The target is the core-binding (CB) domain of the tyrosine recombinase XerD from Caulobacter vibrioides.

Target sequence: SQGEAWADAFLEMMAVERAAARNTLTAYGKDLEDARGFLSRSGHDLHDADAETIEAYFQDLGARGLSPATAARRRSAVRQFYRFVL

Starting minibinder, 94 residues: MVKVKLPGFKSKKKAREFIESIKALGEHLADKYGIEAEARIEGNKAKFKFTSKKGESVDVEVEAEVPPDAPERRGQQFFIAHMAIKSALEKLAQ

In silico complex, binder last:
Amino acid sequence: SQGEAWADAFLEMMAVERAAARNTLTAYGKDLEDARGFLSRSGHDLHDADAETIEAYFQDLGARGLSPATAARRRSAVRQFYRFVL
Amino acid sequence: MVKVKLPGFKSKKKAREFIESIKALGEHLADKYGIEAEARIEGNKAKFKFTSKKGESVDVEVEAEVPPDAPERRGQQFFIAHMAIKSALEKLAQ
Repeated sequence: SQGEAWADAFLEMMAVERAAARNTLTAYGKDLEDARGFLSRSGHDLHDADAETIEAYFQDLGARGLSPATAARRRSAVRQFYRFVL
Repeated sequence: MVKVKLPGFKSKKKAREFIESIKALGEHLADKYGIEAEARIEGNKAKFKFTSKKGESVDVEVEAEVPPDAPERRGQQFFIAHMAIKSALEKLAQ
């Protein structure tokens, strides 16, 4: 899908431009997959979600009982992804 | 031969930085597919010859164009180059 293609490109950019370690790439990949799961429930993917939908995802992370570190990492991964896309 | 021309680079320095990144990308992806890569930079171009274990090859060229006739969209420029290189490697790996 186009959302998957963008996520792949972002992770490769992290690998080649930012020297991200394998564990970081794996974690960010899982974080983006979590976001894709949420977005799909409202009929979106990473490439066509708007700011309101992403904010809803961030609120969902706060509501799910995730550890603060996990929630923060997922928000960071998604923010960095959109800084790359936009 | 696969040729990709990407506009929107505001300077020769920006174009060169991008092309260096694309050279690294092509080498990285070829390694992931177990494909031999010969890669070089000529001016604002990254040039690749990818060769499979069966001896089949494809040439890929990515060029970063100056002047800036379009908005500079670094992520989109990277995405297009990534898709082109990945597609070429996937076909070669079949």

Nothing here is measured in a lab: the structures and the effects of the mutations are all computer predictions.

## Round 1

Q: The starting binder is our first reference, the design to beat. Its E27 and R73 have no lasting target contact. What does E27→L + R73→L do?

A: Predicted affinity falls sharply, and no reliable bound structure emerges. Direct contacts don't explain this, though trading charges for greasy leucines may disturb the binder itself.

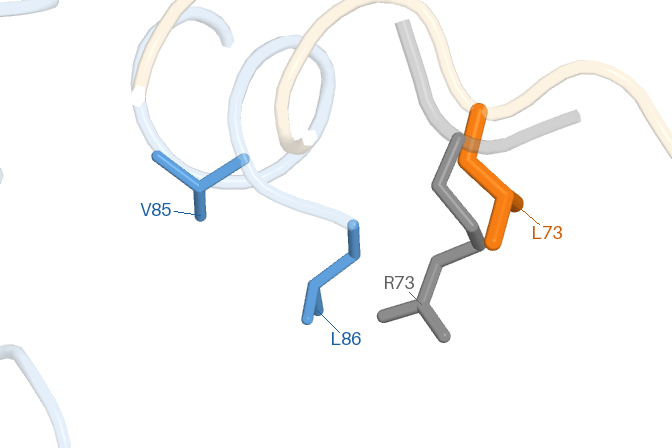
R73→L near target V85 and L86, with the old side chain gray, the new one orange and target residues blue. In every panel, a dashed line is a polar contact in that particular model; a bond that most other predictions lack is treated as absent in the text.

## Round 2

Q: Binder A24 grazes target V16, while binder F79 rests on target A5 and W6. How does A24→N + F79→N fare?

A: Predicted affinity falls. The new N24 still grazes target V16, but N79 only brushes target W6, A9, F84 and V85. A small amide probably cannot replace the ring's nonpolar packing.

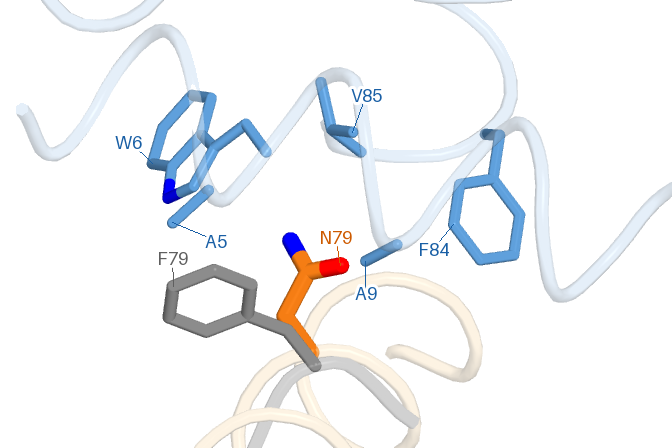
F79→N beside target A5, W6, A9, F84 and V85.

## Round 3

Q: Binder L25 leans on target E12, which also forms a salt bridge with binder K32. Binder F78 covers target E12, M13, V16 and F84. What follows from L25→H + K32→H + F78→L?

A: There is a large fall in predicted affinity, and the binder's placement becomes uncertain. Lost hydrophobic bulk and a weakened charge pair could both contribute.

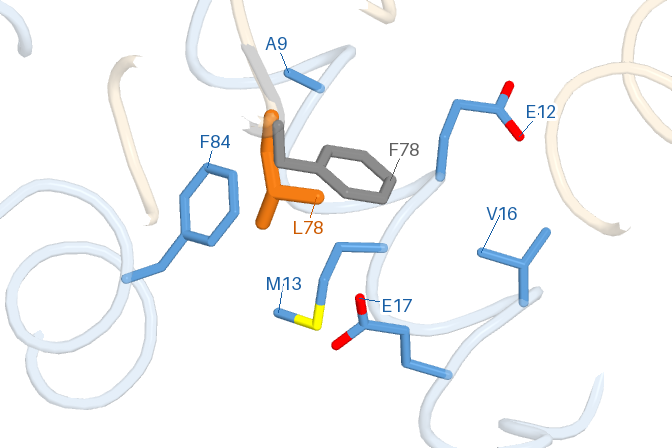
F78→L overlaid on the reference pose, near target E12, M13, V16 and F84.

## Round 4

Q: Binder K32 pairs with target E12, and the binder's loop residue R73 has no regular partner. What about K32→L + R73→E?

A: Predicted affinity falls steeply, leaving no trustworthy complex. Both mutations make the binder more negative, which likely suits this acidic target surface poorly.

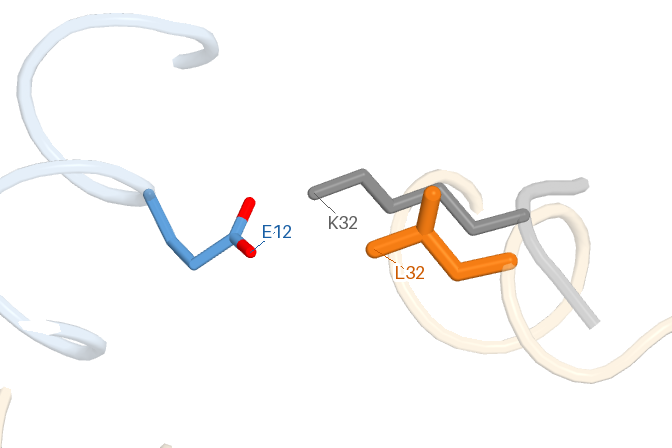
K32→L next to target E12.

## Round 5

Q: In the binder, V2 is off the interface, H28 hydrogen-bonds to target E12 and touches target V16, and G75 skims target W6 and F84. What happens with V2→I + H28→L + G75→S?

A: The predicted affinity falls. Binder L28 keeps target V16 but loses the hydrogen bond, while binder S75 gains hydrogen bonds to the backbone of target F84 and V85. The loss may outweigh the gain, but neither is tested alone.

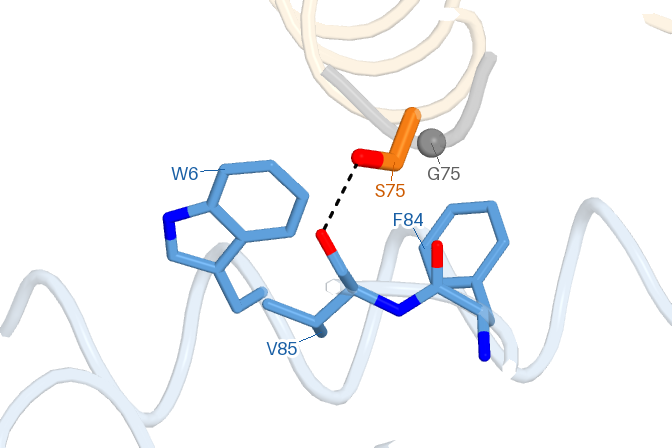
G75→S with target W6, F84 and V85.

## Round 6

Q: Binder S21 hydrogen-bonds to target E17, and binder F78 lies against target E12, M13, V16 and F84. Where does S21→T + F78→D lead?

A: To a steep fall in predicted affinity, with no dependable pose. Aspartate is plausibly a poor match for a hydrophobic patch bordered by glutamates.

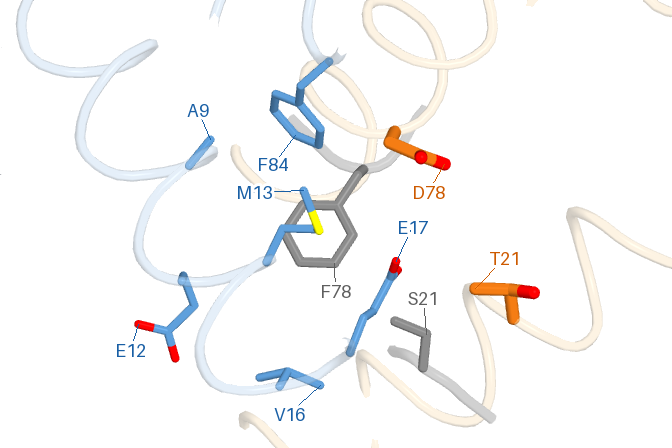
S21→T + F78→D among target E12, M13, V16, E17 and F84.

## Round 7

Q: Binder S21 bonds with target E17, and binder K86 forms a salt bridge with target D8. What is the effect of S21→Q + K86→R?

A: Predicted affinity falls far below the reference, and the binding geometry is unresolved. Polarity and charge are preserved, so side-chain size or shape may matter at either site.

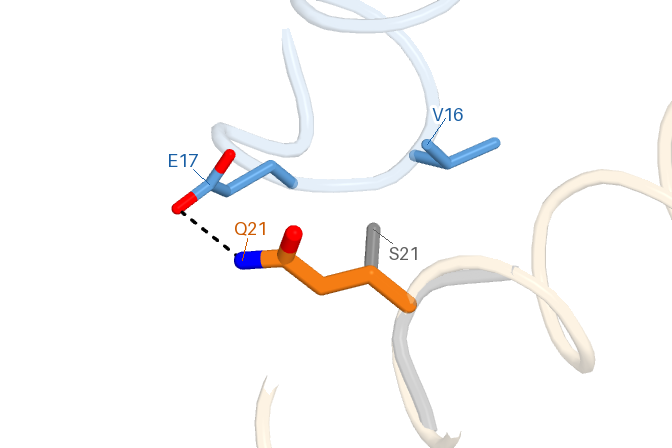
S21→Q beside target V16 and E17.

## Round 8

Q: On the binder's second helix, R74 pairs with target E17 and F79 sits against target A5 and W6. How does R74→A + F79→W compare?

A: Predicted affinity falls heavily, and the binder cannot be placed reliably. Alanine cannot make the salt bridge, and tryptophan may crowd its neighbors.

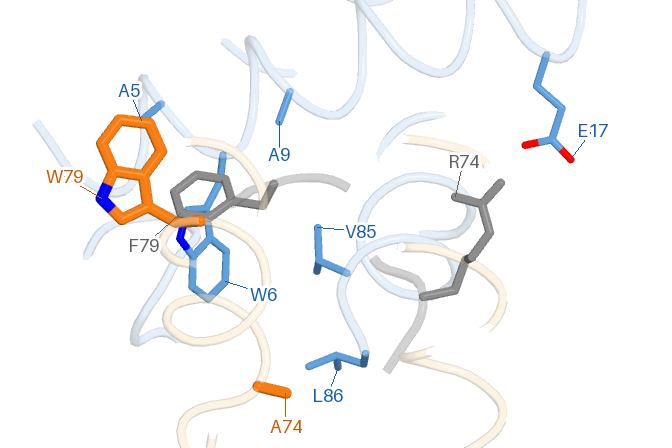
R74→A + F79→W with target residues including A5, W6 and E17.

## Round 9

Q: Binder F78 covers the patch around target M13, and binder K86 pairs with target D8. What comes of F78→H + K86→E?

A: A large fall in predicted affinity, without a credible complex. Histidine offers less nonpolar surface, and glutamate would be expected to repel target D8.

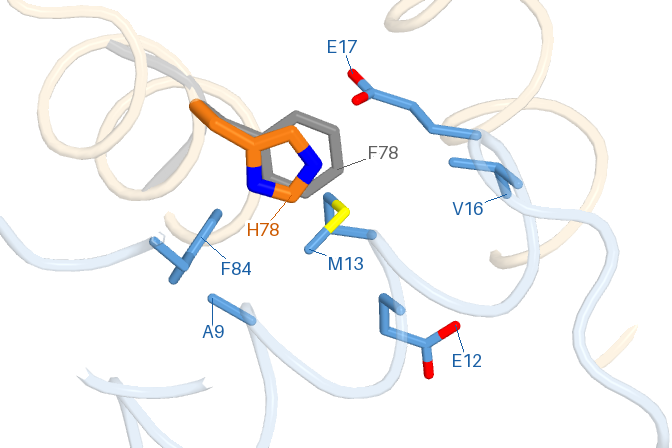
F78→H overlaid on the reference pose, near target E12, M13, V16 and F84.

## Round 10

Q: Binder G8 lies in a loop with no stable target contact, while binder S21 hydrogen-bonds to target E17. What does G8→P + S21→A bring?

A: Predicted affinity falls sharply, and no clear pose forms. Alanine lacks the bonding hydroxyl, although proline straining the loop could also be responsible.

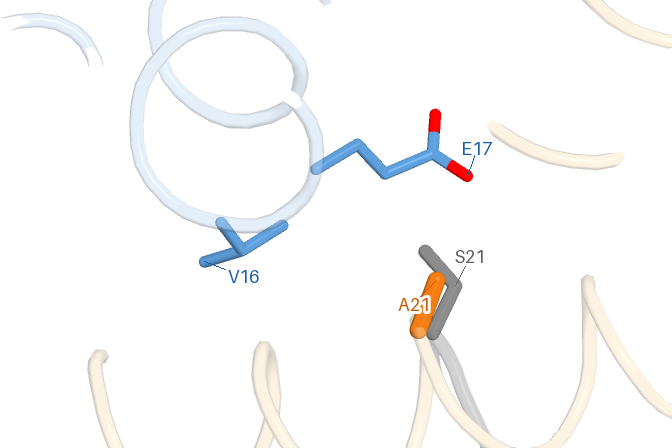
S21→A near target V16 and E17.

## Round 11

Q: Binder H28 contacts target E12 and V16, binder V60 is off the interface, and binder F78 covers the patch around target M13. What happens with H28→R + V60→F + F78→W?

A: Predicted affinity rises, making this the new reference. Binder R28 forms a salt bridge with target E12 and touches target A15. Binder W78 spreads across target A9, M13, V16, E17 and F84 and hydrogen-bonds to that alanine's backbone, while binder F60 stays out of contact. Better charge pairing and a broader ring with a hydrogen-bond donor may both help.

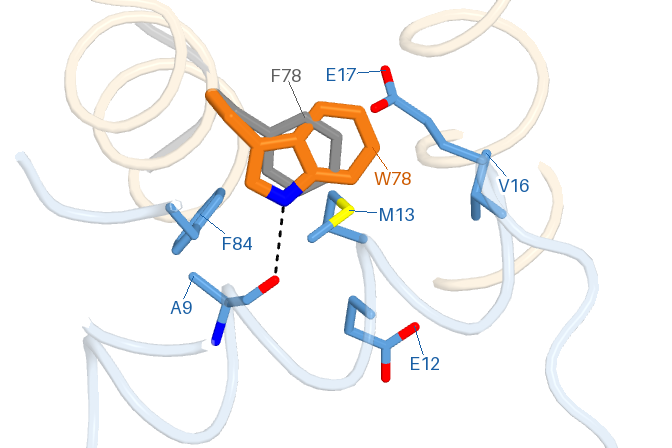
F78→W amid target A9, E12, M13, V16, E17 and F84.

## Round 12

Q: Binder I41 is a strand residue outside the interface, and binder F79 rests on target A5 and W6. How does I41→V + F79→Y fare?

A: It brings a rise in predicted affinity, and both mutations join the reference. Tyrosine keeps the same partners. Next door, binder W78 gives up target A9, touches target E12 and hydrogen-bonds to target E17. A subtle repacking may be involved, but the contacts offer no clear cause.

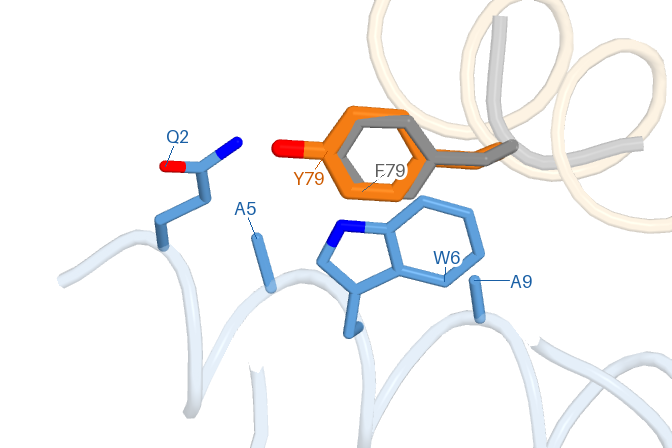
F79→Y beside target Q2, A5, W6 and A9.

## Round 13

Q: Binder S21 hydrogen-bonds to target E17, and binder H82 nestles among target D8, A9 and E12. What about S21→A + H82→R?

A: Predicted affinity falls steeply. Arginine keeps histidine's partners, but target E17 loses its hydrogen bonds to binder positions 21 and 78. Together with round 10, this suggests the serine hydroxyl matters, though neither round isolates it.

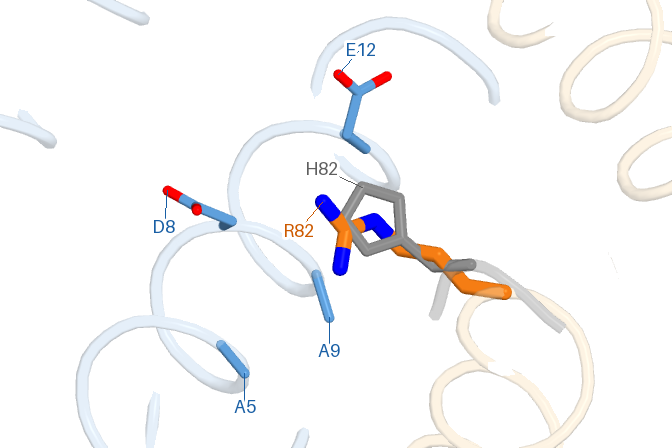
H82→R with target A5, D8, A9 and E12.

## Round 14

Q: On the binder's first helix, L25 touches target E12 and V16, and K32 pairs with that same glutamate. What does L25→I + K32→Y do?

A: Predicted affinity falls a long way, and the pose becomes uncertain. Tyrosine lacks lysine's charge, and isoleucine, branched near the backbone, may fit the helix less well.

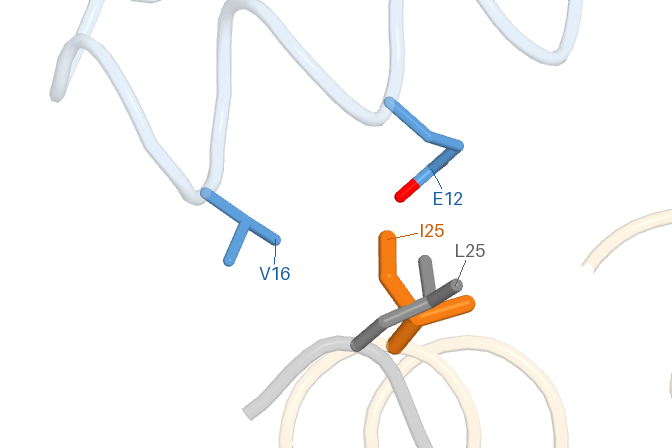
L25→I near target E12 and V16.

## Round 15

Q: Binder R28 engages target E12 and A15, and binder Y79 lies on target A5 and W6. What if R28→H + Y79→F restores their starting residues?

A: Predicted affinity falls. The salt bridge at binder position 28 becomes a hydrogen bond, and binder L25 loses target E12 and V16. Phenylalanine keeps tyrosine's partners, so the contacts hint at a looser first helix without excluding a role for the hydroxyl.

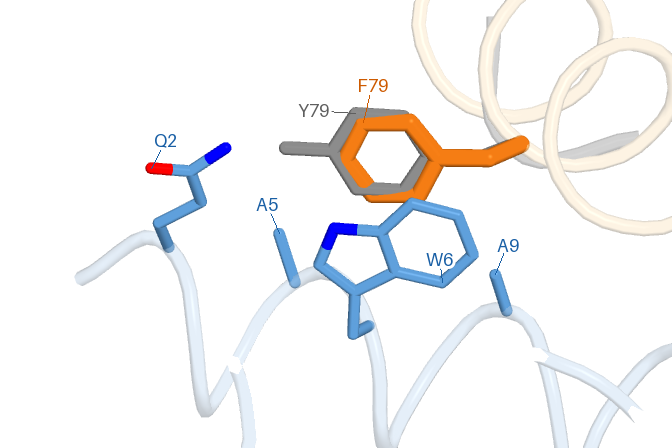
Y79→F beside target Q2, A5, W6 and A9.

## Round 16

Q: Binder L29 and K32 both meet target E12, while binder Y79 covers target A5 and W6. Where does L29→Y + K32→R + Y79→G lead?

A: To a sharp fall in predicted affinity. Binder Y29 and R32 retain target E12, but binder G79 scarcely reaches target W6 and A9. Losing the ring is a likely cause, and glycine may also weaken the helix.

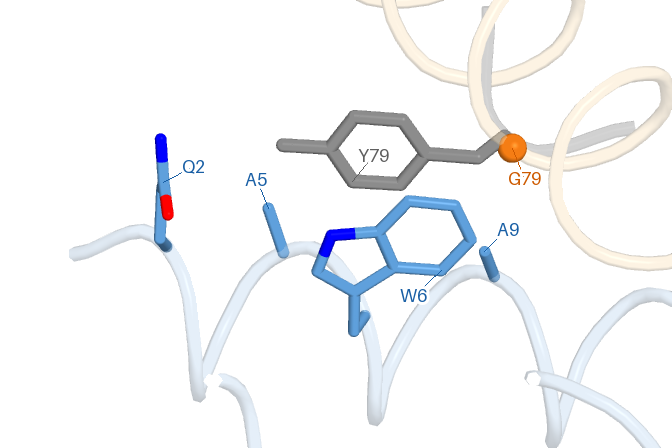
Y79→G with target Q2, A5, W6 and A9.

## Round 17

Q: Binder S21 bonds with target E17, and binder Q76 leans on target W6. How does S21→E + Q76→M compare?

A: Predicted affinity falls heavily, with no convincing bound arrangement. Repulsion between the new glutamate and target E17 is plausible, though methionine's share is unknown.

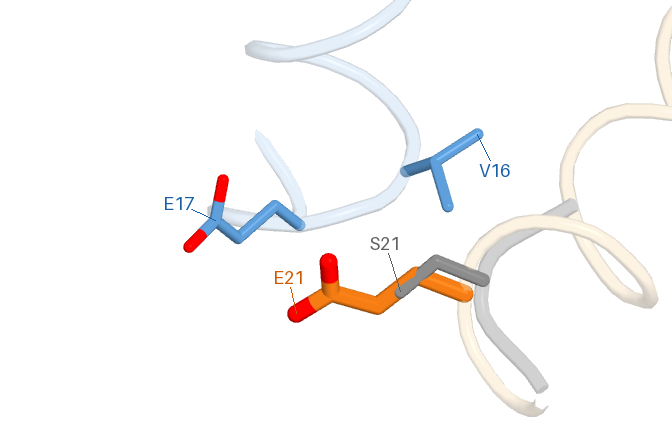
S21→E next to target V16 and E17.

## Round 18

Q: The binder's loop residue P67 has no regular target partner, and its G75 skims target W6 and F84. What follows from P67→V + G75→S?

A: Predicted affinity rises, and this becomes the reference. Binder S75 settles against target W6, F84 and V85, hydrogen-bonding to the backbone of the latter two. Binder W78 switches from target E17 back to target A9.

Serine probably helps by reaching backbone groups that glycine leaves unpaired. It makes the same bonds in round 5, where its companion mutations may mask a benefit. Binder V67 stays off the target but could act indirectly.

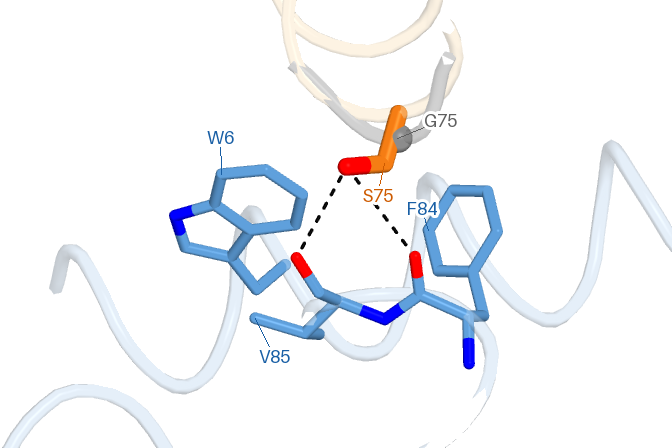
G75→S beside target W6, F84 and V85.

## Round 19

Q: Binder S21 bonds with target E17, binder S75 with the backbone of target F84 and V85, and binder Y79 covers target A5 and W6. What does S21→Y + S75→W + Y79→I bring?

A: Predicted affinity falls, so the reference stands. Binder Y21 touches target V16 and E17, and binder W75 reaches target W6, A9, F10 and V85, but the serines' hydrogen bonds vanish. Binder I79 retains only target W6. Added bulk apparently fails to make up for these losses.

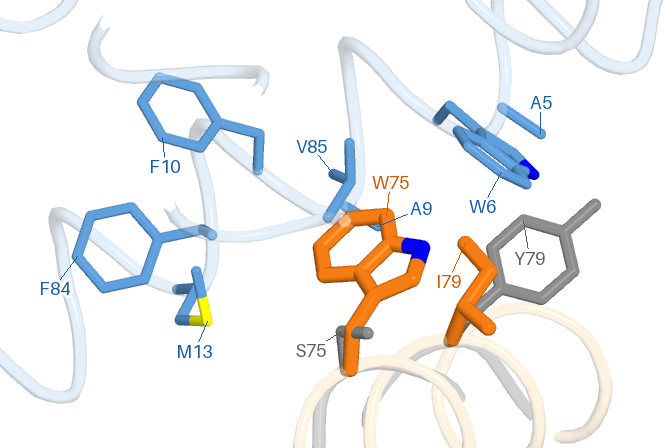
S75→W + Y79→I among target residues including A5, W6, F10, F84 and V85.

## What the predictions favor

The best design is the one from round 18, with predicted affinity far above the start. It carries H28→R + I41→V + V60→F + P67→V + G75→S + F78→W + F79→Y.

Final sequence: MVKVKLPGFKSKKKAREFIESIKALGERLADKYGIEAEARVEGNKAKFKFTSKKGESVDFEVEAEVVPDAPERRSQQWYIAHMAIKSALEKLAQ

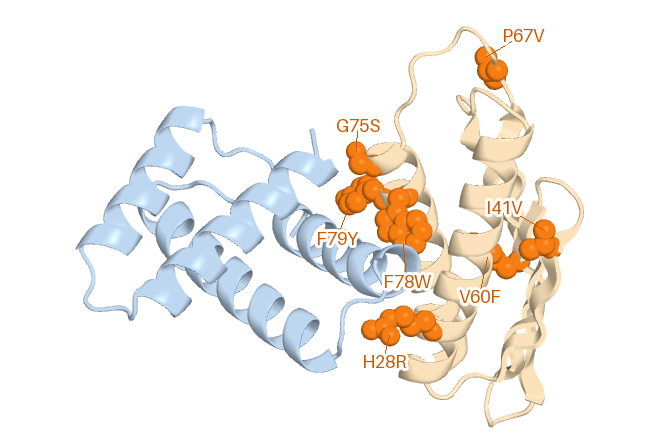
The final complex, with the target pale blue, the binder pale orange and side chains that differ from the start as orange spheres.

Every round combines mutations, so preferences at single positions are inferences. The predictions favor an aromatic center on the binder's second helix: tryptophan at 78 over target M13, V16 and F84, and tyrosine at 79 against target A5 and W6. Binder L25, L29, Q76 and H82 supply the surrounding packing.

Around that center, they favor positive side chains facing the target's acids: binder R28 and K32 for target E12, binder R74 for target E17, and binder K86 for target D8. Small hydrogen-bonding serines suit binder position 21, facing target E17, and position 75, facing the backbone of target F84 and V85.

The changes to avoid, by these predictions, are shrinking the binder's rings at 78 and 79, replacing its S21, stripping away its positive charges, and placing acids opposite the target's own.